# Mutating a minibinder against a NUDIX hydrolase

The target is a NUDIX hydrolase from Burkholderiaceae.

Target sequence: MPVYRYCPQCGSPLEVLPHSGRERDACIQPECGFVHWNNPLPVLAAVVEYEGKLLLARNAAWPEKMFALVTGFMERDETPEQGVARELKEETNLDAHSVSLIGVYEFMRKNELIIAYHVQASGTIVLSEELVDYKLVAPEDMRIWSAGTGFAVADWLASRGHPVRFFDRQTGEDIADPRRRDGLGQPGISLQYRP

Starting binder sequence: GYLSFKSVKEKIEFLKKAREIVEEEYEEYAKKYGVESDEDIDKFLDEVAEKLPEIDPRYAYVSVWYMYDEDGEIAFILDPR

Co-folded model of the target and the binder:
Amino acid sequence: MPVYRYCPQCGSPLEVLPHSGRERDACIQPECGFVHWNNPLPVLAAVVEYEGKLLLARNAAWPEKMFALVTGFMERDETPEQGVARELKEETNLDAHSVSLIGVYEFMRKNELIIAYHVQASGTIVLSEELVDYKLVAPEDMRIWSAGTGFAVADWLASRGHPVRFFDRQTGEDIADPRRRDGLGQPGISLQYRP
Amino acid sequence: GYLSFKSVKEKIEFLKKAREIVEEEYEEYAKKYGVESDEDIDKFLDEVAEKLPEIDPRYAYVSVWYMYDEDGEIAFILDPR
Repeated sequence: MPVYRYCPQCGSPLEVLPHSGRERDACIQPECGFVHWNNPLPVLAAVVEYEGKLLLARNAAWPEKMFALVTGFMERDETPEQGVARELKEETNLDAHSVSLIGVYEFMRKNELIIAYHVQASGTIVLSEELVDYKLVAPEDMRIWSAGTGFAVADWLASRGHPVRFFDRQTGEDIADPRRRDGLGQPGISLQYRP
Repeated sequence: GYLSFKSVKEKIEFLKKAREIVEEEYEEYAKKYGVESDEDIDKFLDEVAEKLPEIDPRYAYVSVWYMYDEDGEIAFILDPR
């Protein structure tokens, strides 16, 4: 079943059809030619440092006790750095005074491309209507989820010499970074080739 | 994203209802098949992602994934695309 039922170009139905070597949602009208490529959506993520601690927030729609990074979709006509500062201001009222790239991370289950930044922020936290709670976590106390934005936190912690502790559900023990056999994380994107 | 809501309150209620459905489906899945690995949870996510839009077509534009909470319990996260 296509994600969209109807073609935005001509209004005809979309169907799952072969295009460029895989099945894609495409207009049934050959003369229209519309294809929904479903490119990953760019998501901006903020590893926010505030008063020496990392900021996590809980969305009002999330289960109790679930906290994660401040994130949001990049908008047209902005740089990623502008977008991450905008999201931080919108969701927390904090002002970013330093924005530095950590890396770029896949989140295939959500069809997202995550661009993660370390953000040094100041001000008074005032949460938007979408957030119901926040917490400030010392870097040495961070426990890290093994998907999406969690790898950005891991890479930042490692870069600062802090422990990197992925959580083992069954034992409660720290486990190695699942991306590396030796337990050391690497930046989510590196322009350097390492043979 | 792909969805629009009349208010933030309506958006939150929509997502909370979807999460309740996912939690109920997971409970049945876990009782029936057992869950021993993240791979088992990924299979559940694939199944529920196909089922949700049959309940409400707008759920086609909601991502479903999971994390573990502070107590080590599975928690489902629903975000609009």

All structures and binding effects here, however plausible, are computed predictions rather than measurements.

## Trial 1: K16M

K16M leaves predicted binding essentially unchanged from the starting design, which remains the reference, the best design so far. In the binder's first helix, lysine and methionine both rest against target Ala61, suggesting that this contact needs no charge.

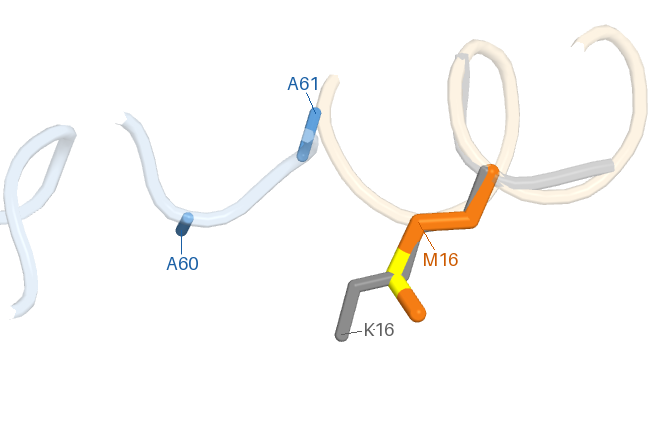
K16M beside target Ala60 and Ala61, with the old side chain gray, the new one orange and target residues blue. In every panel, a dashed line is a polar contact in that particular model; the description keeps to bonds found in a majority of the models.

## Trial 2: D42E, Y68I, F76L and D79E

Together, D42E, Y68I, F76L and D79E make little difference to predicted affinity. Binder Glu42 keeps the salt bridge to target Arg109 and adds one to Arg169, while binder Ile68 reaches target Phe167 as well as Arg169. Binder Glu79 still pairs with target Lys110 but loses the hydrogen bond to Trp62. Gains and losses may cancel, and the reference stands.

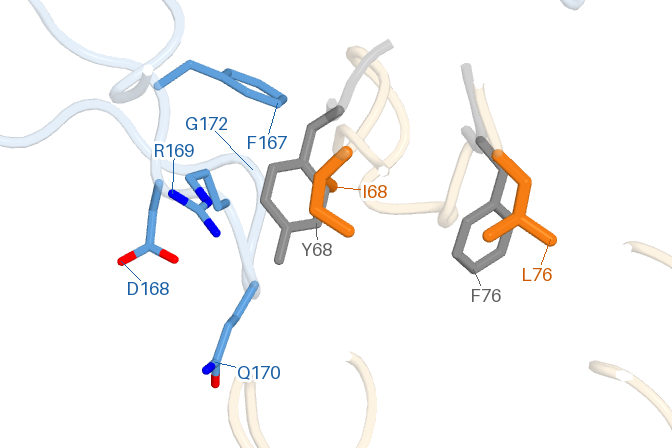
Y68I and F76L, with target residues including Phe167 and Arg169.

## Trial 3: I12H

The I12H variant is predicted to bind worse and is set aside. In the binder's first helix, Ile12 lies against target Ala60. Histidine keeps that contact and adds a hydrogen bond to target Glu130, which perhaps fails to repay the cost of drawing a polar ring out of water.

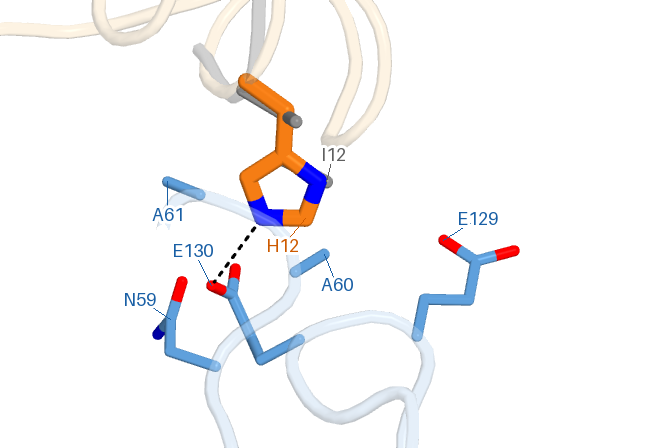
I12H near target Ala60, Ala61 and Glu130.

## Trial 4: I12W

Predicted affinity decreases with I12W. Tryptophan spreads from target Ala60 onto Ala61, while binder Lys16 loses its own contact with Ala61. Like histidine, it may fit this patch less neatly than an aliphatic side chain, so the reference keeps Ile12.

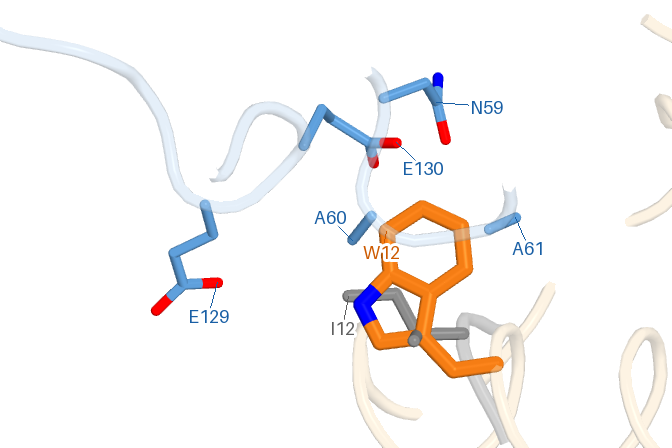
I12W near target Asn59, Ala60 and Ala61.

## Trial 5: D46Q

D46Q is predicted to diminish binding. Asp46, in the binder's second helix, forms a salt bridge with target Arg109, whereas neutral glutamine finds no lasting partner. The negative charge appears to matter, and Asp46 stays.

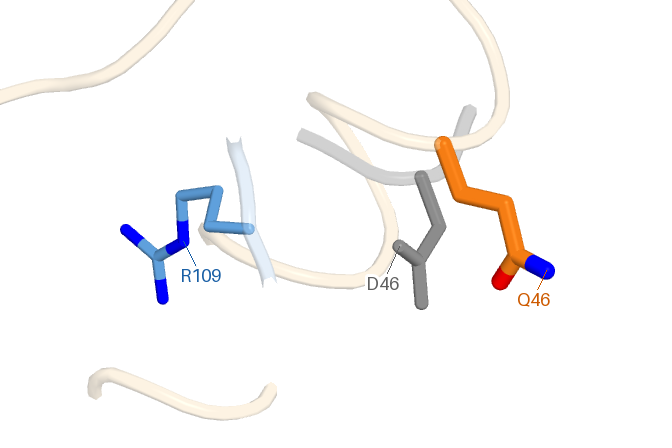
D46Q beside target Arg109.

## Trial 6: F76L

With F76L alone, predicted binding is improved, and the variant becomes the reference. Either side chain, on the binder's second strand, only grazes target Pro63, so direct contact does not explain the gain. Elsewhere, binder Trp65 and Asp79 settle against target Trp62, and Asp79 also against target Lys110. Leucine may help the strands seat themselves, a benefit that the accompanying mutations apparently mask in trial 2.

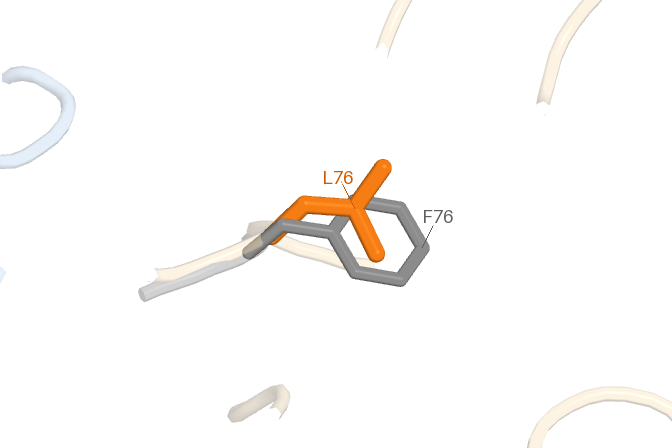
F76L, with no target residue near enough to be drawn.

## Trial 7: A75G

A75G is predicted to boost binding and joins the reference. Removing the methyl group from the second strand gives up most of its contact with target Pro63 and Met66. However, binder Asp69 now meets target Lys65 and Met66, and binder Arg19 gains a hydrogen bond to the backbone of target Trp62. Glycine may let the surrounding surfaces approach more closely.

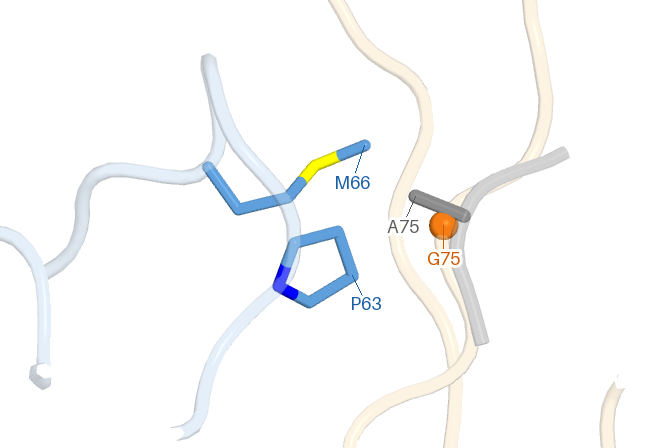
A75G beside target Pro63 and Met66.

## Trial 8: D46V, M67Y, G72L and G75I

Combining D46V, M67Y, G72L and G75I greatly reduces predicted binding, and none is kept. Binder Tyr67 trades target Trp145 for Met66, binder Leu72 reaches target Thr171 and Gly172, and binder Ile75 leans on target Pro63. Meanwhile, target Arg109 loses its salt bridge to binder position 46 and its backbone hydrogen bond with binder Asp42. Lost charge and added bulk at position 75 are plausible causes, but cannot be separated here.

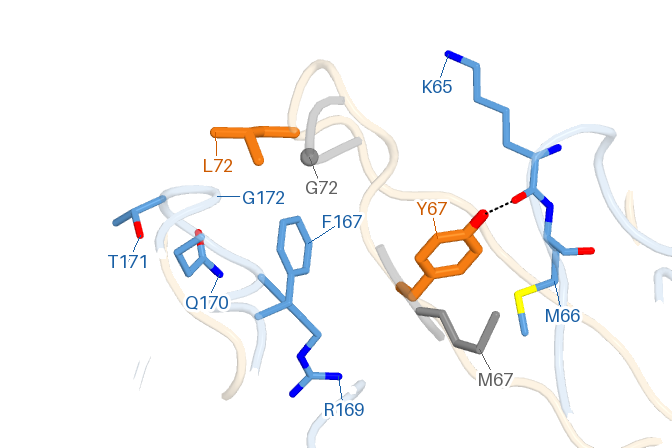
M67Y and G72L, with target residues including Met66, Thr171 and Gly172.

## Trial 9: I12F, P57D, G75W and L76V

The variant carrying I12F, P57D, G75W and L76V is predicted to bind far worse, leaving the reference in place. Of the binder residues replaced, Ile12 contacts target Ala60 and the others only skim the target. The variant cannot be placed reliably, so its contacts are unknown. Crowding by rings at positions 12 and 75 is only a possibility.

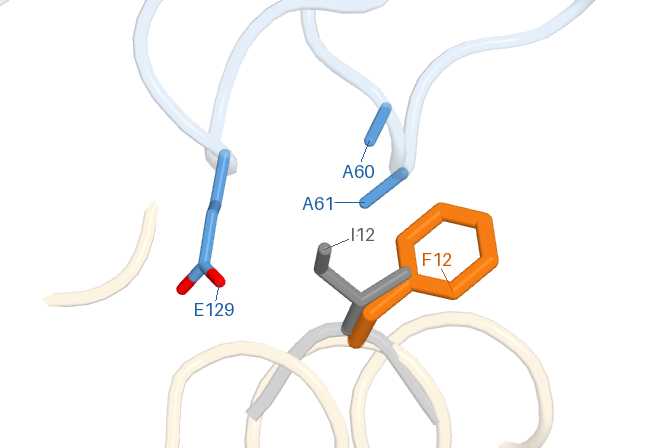
I12F near target Ala60, Ala61 and Glu129, with the variant superimposed on the reference pose.

## Trial 10: R19W, S63V, D79E and R81K

With R19W, S63V, D79E and R81K, predicted affinity decreases sharply, and the set is discarded. Binder Trp19 still touches target Pro63 but lacks arginine's hydrogen bonds to the Ala61 and Trp62 backbone. Binder Val63 preserves contact with target Lys110, while binder Lys81 drops a hydrogen bond to target Asn38. Binder Glu79 again forfeits the bond to target Trp62 and now approaches the like-charged Glu112. Several disrupted polar interactions probably share the blame.

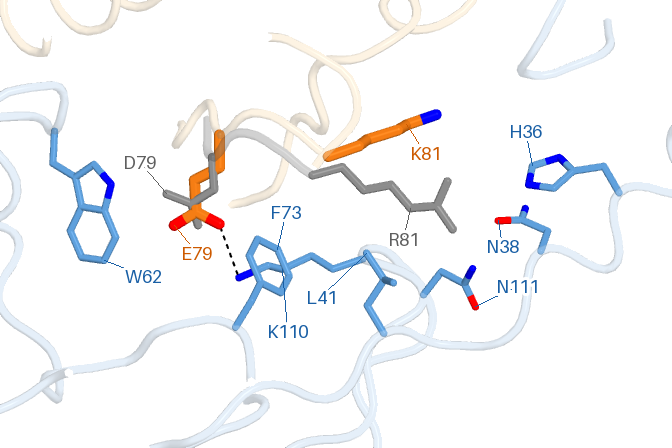
D79E and R81K, with target residues including Asn38, Trp62 and Lys110.

## Trial 11: Y68I, D69N, E73D and I74L

Introducing Y68I, D69N, E73D and I74L increases predicted affinity, and all four enter the reference. On the binder's strands, Asn69 gains a hydrogen bond to the backbone of target Lys65. Binder Asp73 forms a salt bridge with that lysine as binder Asp71 loses its own. Like their predecessors, binder Ile68 rests on target Arg169 and binder Leu74 scarcely reaches target Met66. The rearrangement around Lys65 may explain the gain, although no mutation can be credited alone.

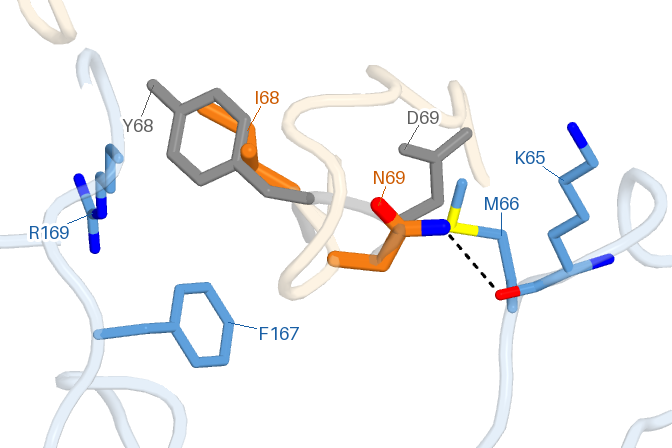
D69N and Y68I with target Lys65, Met66, Phe167 and Arg169.

## Trial 12: L76Q

L76Q is predicted to diminish binding severely, so Leu76 stays. Leucine hardly contacts target Pro63, yet its replacement leaves no dependable model of the complex. Polar glutamine may disturb hydrophobic packing that supports the binder's own strand.

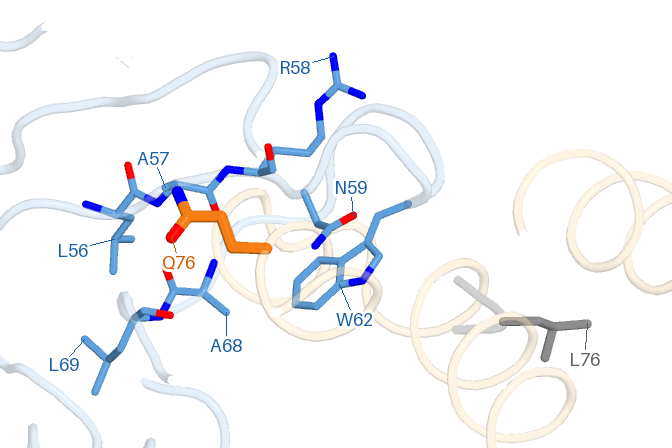
L76Q superimposed on the reference pose, with target residues including Arg58, Trp62 and Ala68.

## Trial 13: I12M, E70Q, D73H and I77L

I12M, E70Q, D73H and I77L together reduce predicted binding and are not retained. Binder Met12 adds contact with target Glu130, but binder Gln70 and His73 give up salt bridges to target Arg143 and Lys65, respectively. Binder Leu77 touches target Trp62 without isoleucine's reach to Pro63 and Met66. Lost charge pairing and looser packing could both contribute.

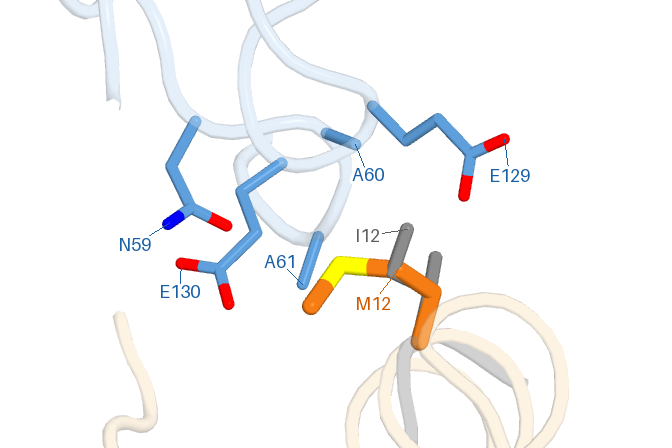
I12M near target Ala60, Ala61 and Glu130.

## Trial 14: R19D

Predicted binding is reduced by R19D, and the reference keeps Arg19. From the first helix, this arginine hydrogen-bonds to the backbone of target Ala61 and lies against Pro63. Aspartate sustains neither contact, presumably because it is short and cannot donate a hydrogen bond to a carbonyl. Binder Ile77 also parts from target Met66.

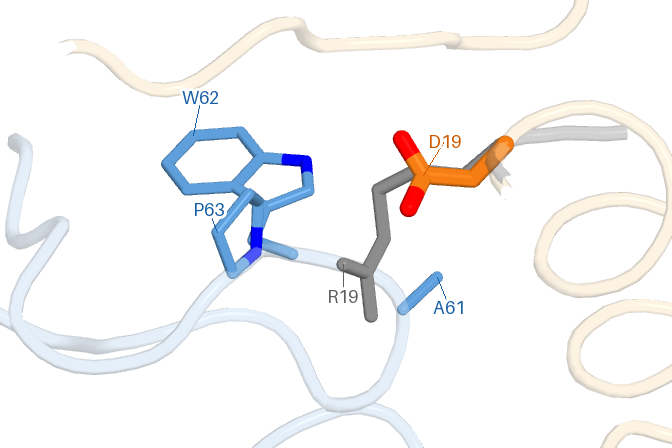
R19D beside target Ala61, Trp62 and Pro63.

## Trial 15: Y2F, K16F, E36L and E70F

A binder with Y2F, K16F, E36L and E70F is predicted to bind much worse, so the reference stands. Binder Phe2 keeps contact with target Tyr4 and binder Leu36 gains a backbone hydrogen bond with target Arg169, but binder Phe16 leaves target Ala61. Binder Phe70 touches target Met142 and Arg143, exchanging the Arg143 salt bridge for a backbone hydrogen bond. Binder Trp65 also loses target Trp62. Removing acids near target arginines may be costly, though no single cause is isolated.

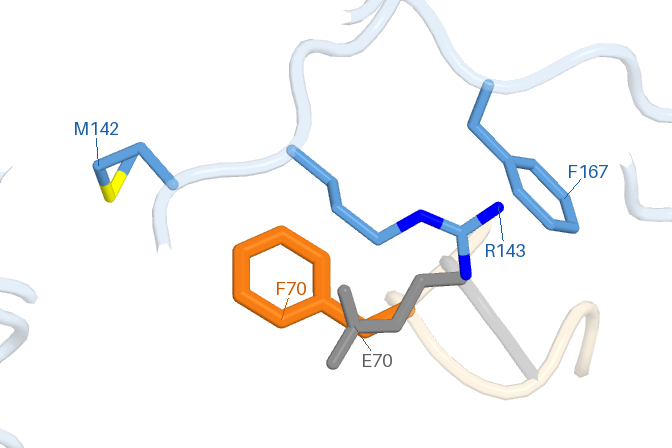
E70F with target Met142, Arg143 and Phe167.

## Y68I, D69N, E73D, I74L, A75G and F76L together

The best design is the reference from trial 11, carrying F76L, A75G, Y68I, D69N, E73D and I74L. It is predicted to bind far better than the start, and its interface is modelled with confidence.

Final sequence: GYLSFKSVKEKIEFLKKAREIVEEEYEEYAKKYGVESDEDIDKFLDEVAEKLPEIDPRYAYVSVWYMINEDGDLGLILDPR

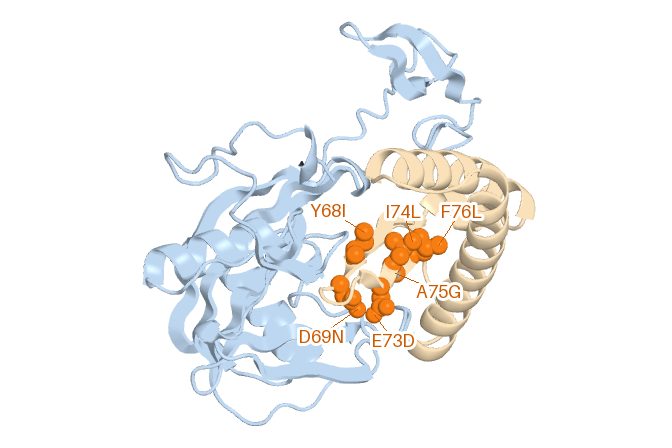
The final complex, with the target pale blue, the binder pale orange and side chains that differ from the start as orange spheres.

## What this target wants from a binder

The predictions favor acids facing the target's basic residues. Binder Asp42 and Asp46 pair with target Arg109, while binder Asp38, Glu70, Asp73 and Asp79 pair with target Arg169, Arg143, Lys65 and Lys110, respectively. Of these acids, only Asp46 is tested alone. At binder position 79, aspartate keeps a hydrogen bond to target Trp62 that glutamate loses.

Along the target loop from Ala60 to Met66, the favored binder offers nonpolar packing from Ile12, Leu15, Trp65, Met67 and Ile77, and hydrogen bonds to the target backbone from Arg19 and Asn69. Glycine at binder position 75 and leucine at 76 improve predicted binding despite minimal direct contact.

The predictions argue against rings at binder position 12, an acid at 19, loss of charge at 46 and glutamine at 76. Bulk at 75 also looks unfavorable, though it appears only alongside other mutations.